# Designing an antibody Fv against Lamin Dm0

The target is the lamin tail domain (LTD) of Lamin Dm0, a nuclear lamina protein of Drosophila melanogaster. The site spans strands and loops, mixing basic and polar side chains with exposed prolines.

Target sequence: ADYYVSASAKGNVEIKEIDPEGKFVRLFNKGSEEVAIGGWQLQRLINEKGPSTTYKFHRSVRIEPNGVITVWSADTKASHEPPSSLVMKSQKWVSADNTRTILLNSEGEAVANLDRIKRIVSQHTSSS

Starting Fv: VH: EVTLKESGPALVKPTQTLTLTCTFSGFSLTGYMVVDGWIRQPPGKALEWLANILSDGRKDYNPSLKNRLTISKDTSKNQVVLTMTNMDPVDTATYYCAREEDWQFDVWGQGTMVTVSS VL: DIQMTQSPSSLSASVGDRVTITCLASEDIIRNLAWYQQKPGKAPKLLIYAADNLESGVPSRFSGSGSGTDYTLTISSLQPEDFATYYCQQSNTDSLTFGGGTKVEIK

Here is the predicted structure of the unmutated complex.
């Protein structure tokens, strides 16, 4: 199925990728400076309802310039290797047709998001 | 298995300095993302957070007590030390050390009762 | 400092009752909330973290909910071993604070 993907970031840390099967969320620092993200949160919303998943980054987490941090669902076989590979304790990234993933800074401001919305495929007749 | 044990004096006189030690077993203070904290509880009263120390040496203190608290670690002994100056009878409490995992205290010591009296 | 107002301060209930304990934060804590159970003479035990996630080994009759400033711990069917004092704790800032506690007594 086709999806509309819309992403934005106010600063250099962006949500680079989400796994469509709900295995992970991936952050990328596109800037030239390290960013401290301790106390920031990732939230997953399904159909605009309250968060199905809330993950708070450990106090010590920093994301290097051009660095990637992957946050894995608890039920994956990924290795927990901070800071680049973080496995959630008991939470899962819920997959659904319409999801919104939001990165909040420590003040609760949304600083990045990635929305994945299923395309509605119109019925059409084609002779191609 | 992770365990924590508090040690220090059971009786302290007013104005003296309290020194408490938390000794870890089954766990290293040099591990990435390790946080140790201290929490106290006066008899019959609520829990009050005192201080945290991270494996990288960063420290956080309860702002109302910051001037009286010092937290440090000795990684070679797997110990965290809390010092609280100018003790007063209102500081009589059970003092707990606890490991913080991702912003909450998942493993606690059994606690040590500290009485402050003349 | 973020103030946590916990209510009620105590309650009595029968085995099988649904028990609800509330915690009100003085400002939005963005679901940065944990619940602890403490039995007399014992250290607290973590029950719930991040507002609604059960700690390993905690019975499913315990649940958490809430957002913003208002948070709730629910025990769906009270058991005799649930006699304890319950505390909420916010971690929205590096200055952690606990609620005043709710003592739950079994009738």
């Amino acid at each position: 199925a086709d999806y509309y993907v819309s992403a934005s970031a106010k600063g250099n840390v962006e949500i680079k990728e989400i796994d469509p099967e709900g295995k992970f969320v991936r952050l990328f620092n596109k800037g030239s400076e390290e960013v401290a993200i301790g106390g920031w949160q990732l939230q997953r919303l399904i159909n605009e309802k309250g968060p199905s998943t809330t993950y708070k980054f450990h106090r010590s987490v920093r994301i290097e310039p051009n660095g990637v941090i992957t946050v894995w669902s608890a039920d994956t076989k990924a290795s927990h290797e901070p800071p680049s590979s973080l496995v959630m304790k008991s939470q899962k990234w819920v997959s659904a047709d319409n999801t919104r993933t939001i990165l909040l800074n420590s003040e609760g401001e949304a600083v990045a998001n990635l929305d994945r919305i299923k395309r509605i495929v119109s019925q059409h007749t084609s002779s191609s | 298995e992770v365990t924590l044990k508090e040690s220090g004096p059971a009786l302290v006189k007013p104005t003296q300095t309290l020194t408490l030690t938390c000794t870890f077993s089954g766990f290293s203070l040099t591990g990435y993302m390790v946080v140790d904290g201290w929490i106290r509880q006066p008899p019959g009263k609520a829990l009050e957070w005192l201080a945290n120390i991270l494996s990288d040496g960063r420290k956080d203190y309860n702002p109302s007590l910051k001037n009286r608290l010092t937290i440090s670690k000795d990684t070679s002994k797997n110990q965290v030390v809390l010092t609280m100056t100018n003790m007063d009878p209102v500081d009589t409490a059970t003092y707990y050390c606890a490991r913080e995992e991702d912003w909450q205290f998942d493993v606690w010591g059994q606690g040590t009762m500290v009485t402050v009296s003349s | 400092d973020i103030q946590m107002t916990q209510s009620p301060s105590s309650l009595s209930a029968s085995v099988g009752d649904r028990v609800t304990i509330t915690c009100l934060a003085s400002e939005d804590i963005i679901r940065n909330l944990a619940w602890y159970q403490q039995k007399p003479g014992k250290a607290p035990k973590l029950l719930i973290y991040a507002a609604d996630n059960l700690e390993s080994g905690v019975p499913s009759r315990f649940s958490g909910s809430g957002s913003g400033t208002d948070y709730t711990l629910t025990i769906s069917s009270l058991q005799p071993e649930d006699f304890a004092t319950y505390y909420c704790q916010q971690s929205n800032t590096d200055s952690l604070t606990f609620g005043g506690g709710t003592k739950v007594e079994i009738k």

All structures and binding effects here are computed predictions, not laboratory measurements. Binder residues carry the label VH or VL, and unlabelled residues belong to the target. Numbering is sequential along each chain. Each variant is compared with the baseline, the best design so far.

## The VL contacts and VH CDR-H1

Q: VL Y49 rests against K89 and hydrogen-bonds to S90, while the backbone of VL S91 bonds to K56. What follows from VL Y49L with VL S91D?

A: The variant ranks lower, so the starting design remains the baseline. VL D91 adds a salt bridge to K56, but VL N32 loses its bond to that lysine, and VL L49 only grazes S90. These losses may outweigh the new charge pair.

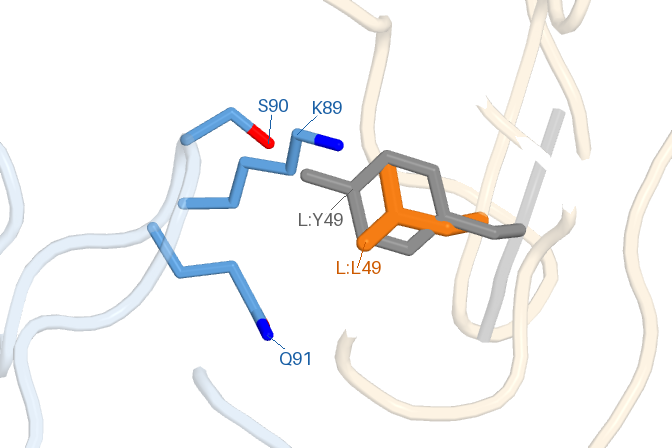
VL Y49L beside K89, S90 and Q91, with the old side chain gray, the new one orange and target residues blue. Dashes in these pictures mark polar contacts in a single prediction; only those that persist from model to model count as bonds in the text.

Q: VL R31 lies against P51 and hydrogen-bonds to T54, and VL N92 only brushes K56 and S106. How does VL R31Y with VL N92R fare?

A: It comes out far ahead in the prediction, and both swaps enter the baseline. VL Y31 packs against P51 and T54, while VL R92 bonds to the E107 backbone. An aromatic ring generally suits a proline surface, though this pair alone cannot assign the credit.

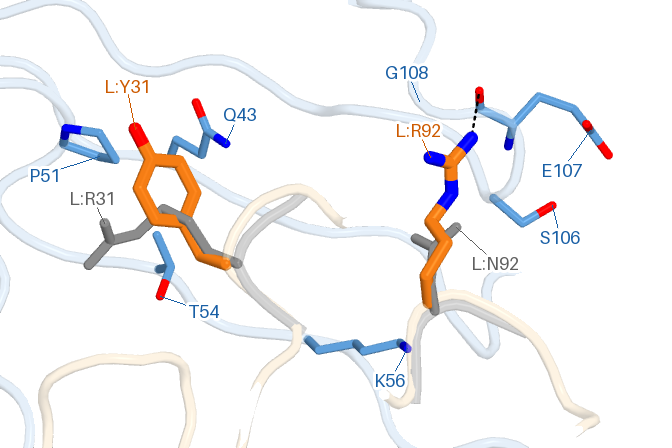
VL R31Y and VL N92R with P51, T54, K56, S106 and E107.

Q: VH M33 touches H58, V61 and P82, and its backbone bonds to H58. VL N53 leans on Q91. What happens with VH M33D plus VL N53D?

A: Computed binding goes down. VH D33 bonds to H80 but leaves V61, and VL D53 adds a bond to Q91. Stripping water from the carboxylates may cost more than these bonds return, and either swap could be responsible.

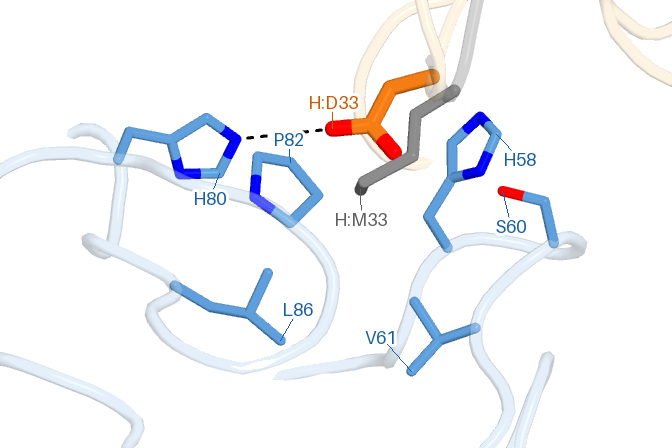
VH M33D among H58, V61, H80 and P82.

Q: VL N32 contacts K56 and hydrogen-bonds to it. What does VL N32E do?

A: The swap is predicted to be neutral and is not kept. The glutamate forms a salt bridge with K56 and a bond to Q41. Elsewhere, VH D60 loses its bridge to R59 and VL R92 its bond to E107, perhaps cancelling the gain.

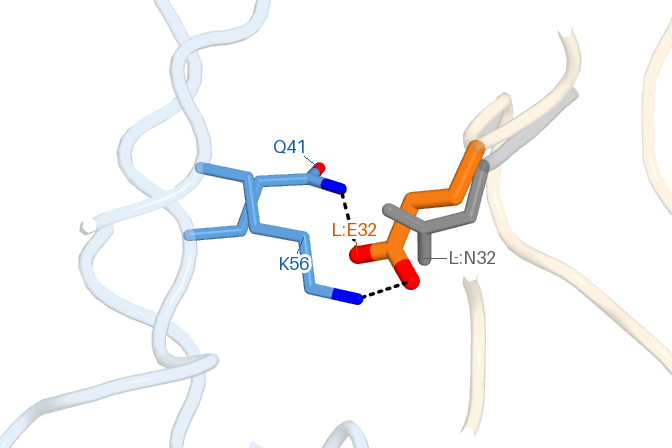
VL N32E beside Q41 and K56.

Q: VH M33 sits against H58, V61 and P82, and VL E55 forms a salt bridge with K89. Where does VH M33E with VL E55W rank?

A: About level with the baseline, which stays. VH E33 gives up V61 and bonds to H80. VL W55 replaces the salt bridge with packing against K89, which VL Y49 no longer touches. The exchanges seem to balance.

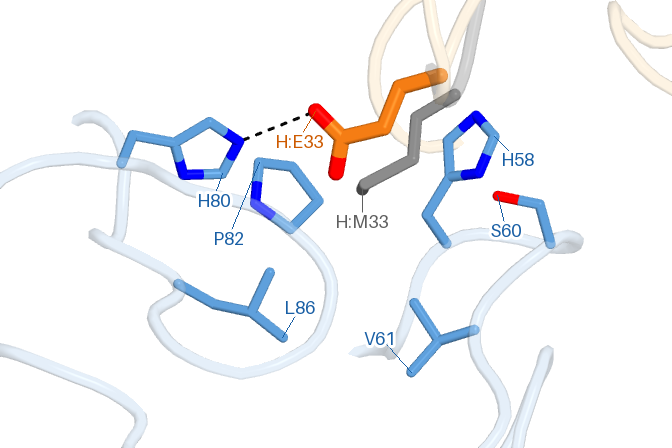
VH M33E near H58, V61, H80 and P82.

Q: The ring of VH Y32 covers P82 and P83. What is the effect of VH Y32K?

A: Computed binding hardly moves, and the tyrosine is retained. The lysine leaves the prolines for a salt bridge with E81, which plausibly compensates for the lost packing.

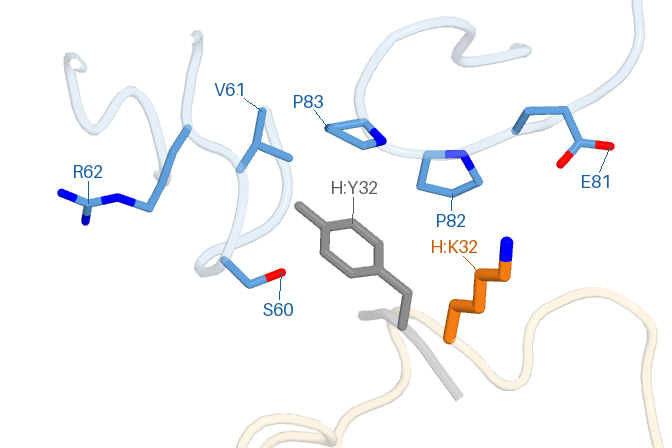
VH Y32K with E81, P82 and P83.

Q: VH V34 just reaches H58, while VL Y31 lies across P51 and T54. What comes of VH V34Q with VL Y31S?

A: The variant ranks far lower. Neither new side chain holds a steady target contact, and VH M33 loses its backbone bond to H58. Serine is probably too small to replace the ring, although the glutamine may also disturb CDR-H1.

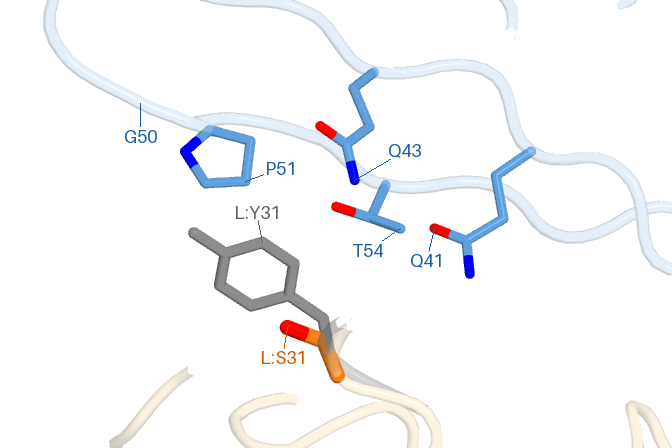
VL Y31S near Q43, P51 and T54.

## Around R59, Q41 and K56

Q: VH D60 pairs with the positive charge of R59. How does VH D60E, one methylene longer, compare?

A: It is inferior by the score. The salt bridge survives, but CDR-H1 contacts shift: VH Y32 leaves P83, and VH M33 stops packing against H58 and P82. Accommodating the longer acid may alter how VH sits.

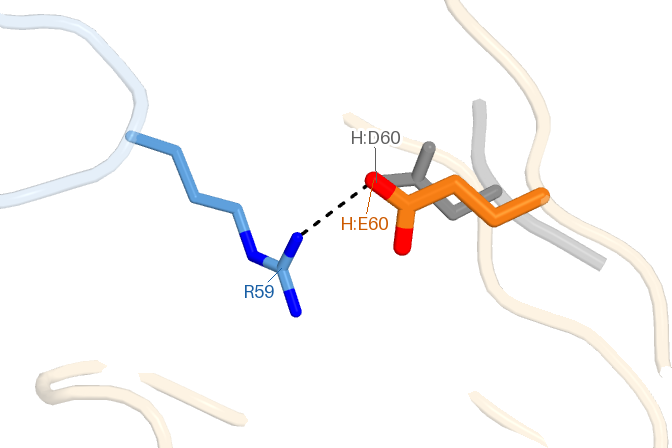
VH D60E beside R59.

Q: VH Y32 contacts P82 and P83, and VL I30 bonds to Q41 through its backbone. What about VH Y32I with VL I30N?

A: The pair is predicted to be strongly deleterious. VL N30 adds a bond to Q43, but VL Y31 slips off T54, and VH I32 finds no lasting partner. Unlike lysine, isoleucine offers nothing in exchange for the proline contacts, which may explain part of the drop.

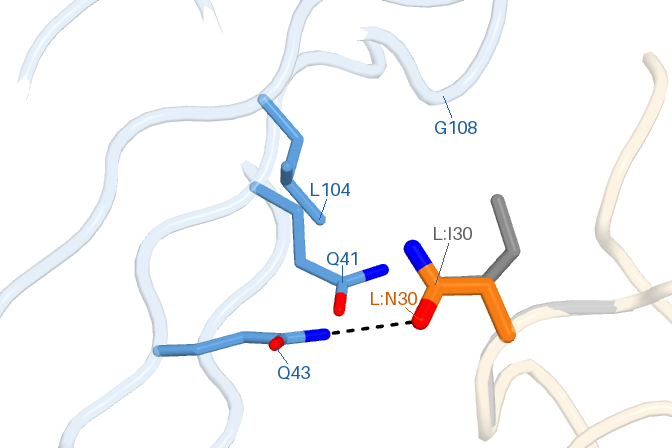
VL I30N among Q41, Q43, L104 and G108.

Q: Given that the steady contact of VL I30 is its backbone bond to Q41, what does VL I30T do alone?

A: It comes out behind in the prediction. The bond persists, while across the interface VH Y32 and VH M33 lose their proline contacts. Isoleucine may help position the Fv, but the local contacts do not explain the result.

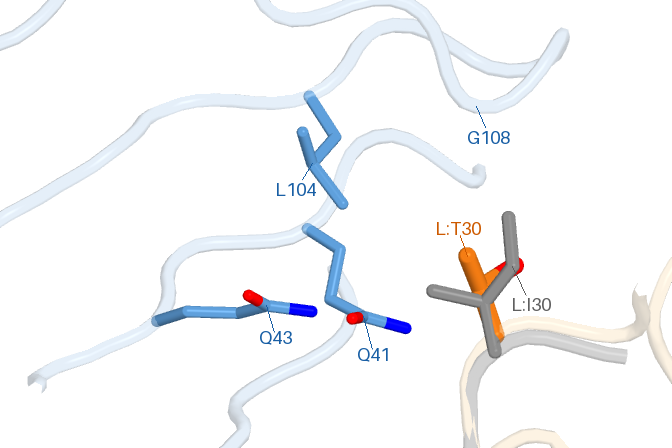
VL I30T with Q41, Q43, L104 and G108.

Q: VL R92 bonds to the E107 backbone. What happens when VL R92N restores the starting residue?

A: The variant ranks about the same, and the baseline keeps arginine. VL N92 bonds to K56 through its backbone instead. Because this design differs from the start only by VL R31Y, that tyrosine appears to supply most of the earlier large gain.

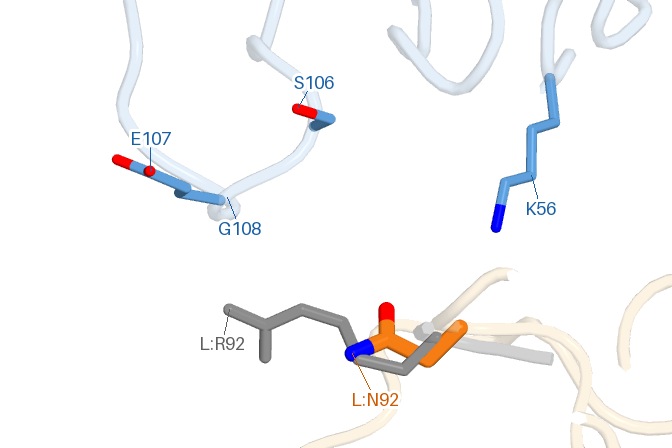
VL R92N near K56, S106 and E107.

Q: VL I30 has its backbone bond to Q41, and VL Y49 engages K89 and S90. How does VL I30T fare alongside VL Y49D?

A: Computed binding goes down sharply. VL T30 keeps the backbone bond, but VL D49 makes no stable contact despite the nearby K89. The drop exceeds that of VL I30T alone, suggesting that this framework tyrosine matters, consistent with the variant carrying VL Y49L.

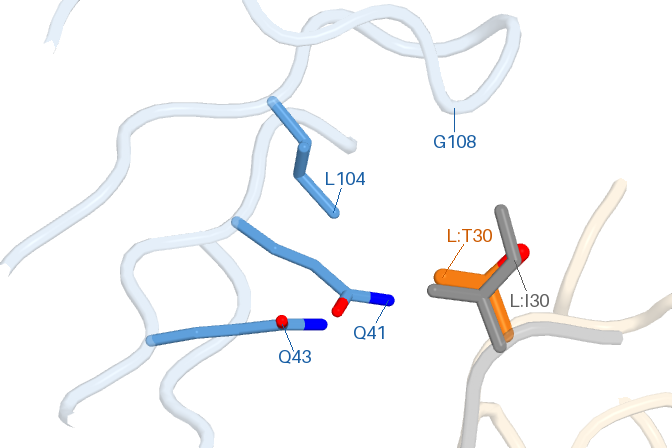
VL I30T beside Q41, Q43, L104 and G108.

## The VH loops, from G39 to K89

Q: VH W103 nestles against G39, K56 and R59 and bonds to the F57 backbone. VL L54 skims S90. What results from VH W103Y with VL L54H?

A: The variant falls far behind in the prediction. VH Y103 bonds to the backbones of G39, F57 and R59, yet CDR-H1 loses proline packing and its backbone bond to H58. VL H54 remains marginal. Losing the broad indole ring is the likelier cause, though the swaps are not tested separately.

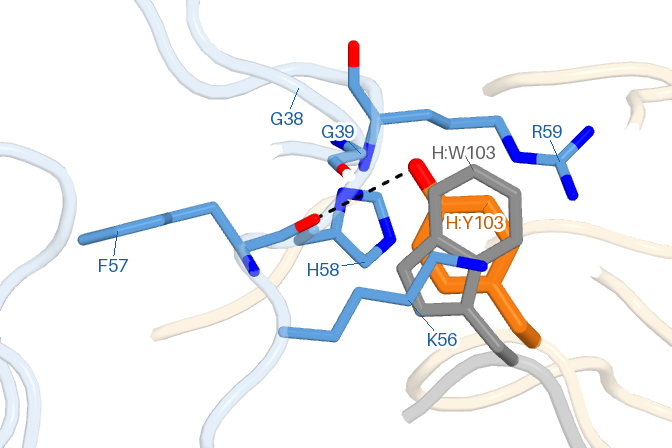
VH W103Y among G39, K56, F57, H58 and R59.

Q: VH R58 sits close to the like charge of R59, and VH D102 scarcely meets K89. What do VH R58E and VH D102E do together?

A: They rank far lower. VH E102 bonds to the K89 backbone, but VH E58 settles on no target residue, and VH D60 loses its bridge to R59. The binder's arginine may help organize the acids around R59, despite the apparent repulsion.

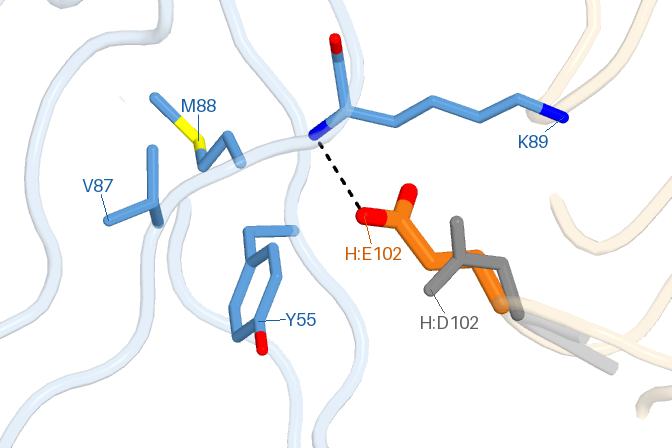
VH D102E near Y55, V87, M88 and K89.

Q: VH E101 makes only glancing contact with K89. How does VH E101Y compare?

A: It is slightly inferior by the score. The ring packs against K89, but removing a negative charge near that lysine may cost a little more than the packing provides.

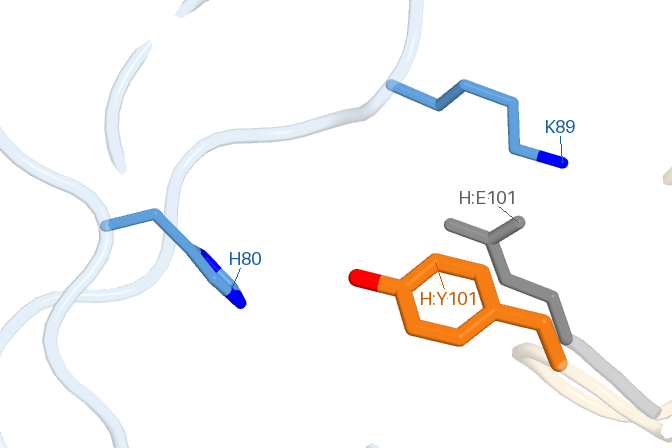
VH E101Y with H80 and K89.

Q: VH M33 still rests on H58, V61 and P82. What does VH M33F bring?

A: Computed binding goes up slightly, and the swap joins the baseline. Phenylalanine keeps those contacts and the backbone bond to H58 while adding S60, although VH Y32 leaves P83. The ring probably fills this patch a little more fully.

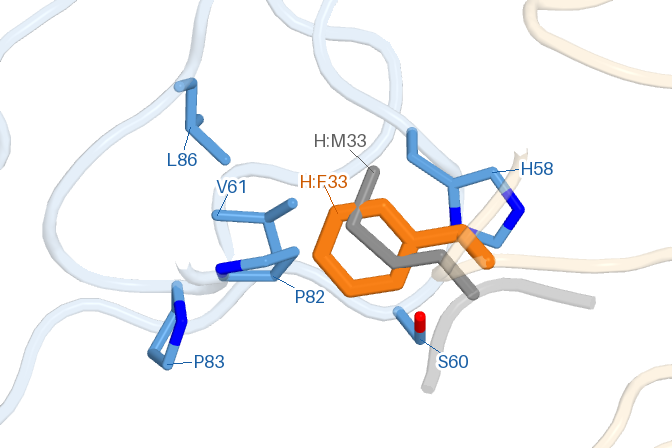
VH M33F among H58, S60, V61 and P82.

Q: VH F33 touches H58, S60, V61 and P82, and VL R92 bonds to the E107 backbone. What follows from VH F33D with VL R92Q?

A: The variant ranks slightly higher and becomes the baseline. VH D33 retains H58 and bonds to H80, while VH Y32 gains S60 and P83. VL Q92 bonds to the S106 backbone and, through its own backbone, to K56. These contacts plausibly make up for the lost ring, though neither swap is isolated. The earlier setback with VH D33 may therefore reflect its partner, VL N53D, or the different context.

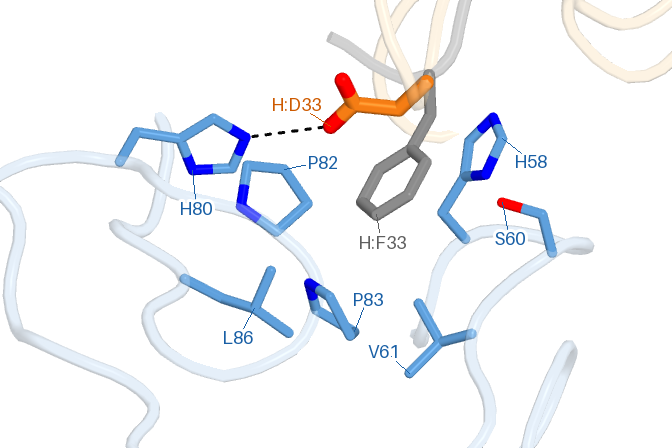
VH F33D with H58, S60, H80, P82 and P83.

## The whole interface

The best design carries VH M33D, VL R31Y and VL N92Q relative to the start. It ranks far higher than the starting Fv, and its interface is predicted with confidence.

Final Fv: VH: EVTLKESGPALVKPTQTLTLTCTFSGFSLTGYDVVDGWIRQPPGKALEWLANILSDGRKDYNPSLKNRLTISKDTSKNQVVLTMTNMDPVDTATYYCAREEDWQFDVWGQGTMVTVSS VL: DIQMTQSPSSLSASVGDRVTITCLASEDIIYNLAWYQQKPGKAPKLLIYAADNLESGVPSRFSGSGSGTDYTLTISSLQPEDFATYYCQQSQTDSLTFGGGTKVEIK

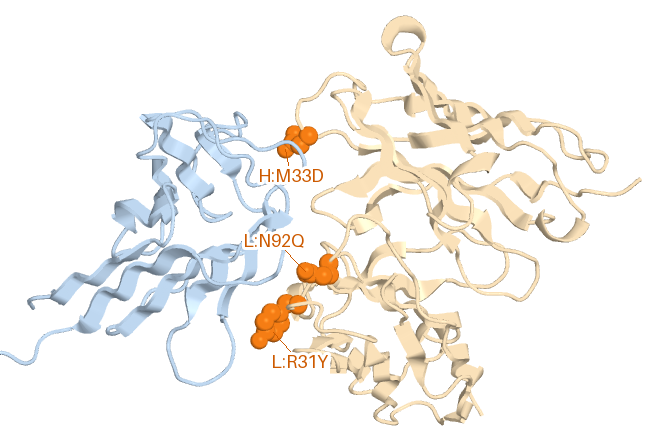
The final complex, with the target pale blue, the binder pale orange and side chains that differ from the start as orange spheres.

The predictions favor aromatic side chains at three places: tyrosine at VL 31 over P51 and T54, tyrosine at VL 49 against K89 and S90, and tryptophan at VH 103 between G39, K56 and R59. The evidence is clearest for VL 31. In the best model, acids meet the target's basic residues, with VH D60, VH E100 and VL D94 around R59, and VL E55 at K89.

Other positions allow more choice. VH 32 accepts tyrosine on the prolines or lysine reaching E81. VH 33 accepts hydrophobic packing or, alongside VL Q92, an aspartate bonded to H80. VL 92 tolerates asparagine, arginine or glutamine.

The predictions disfavor shrinking the three aromatic anchors, making VL I30 polar, lengthening VH D60, and combining VH R58E with VH D102E. On this surface, an added hydrogen bond or salt bridge often brings no computed gain when existing contacts are lost with it.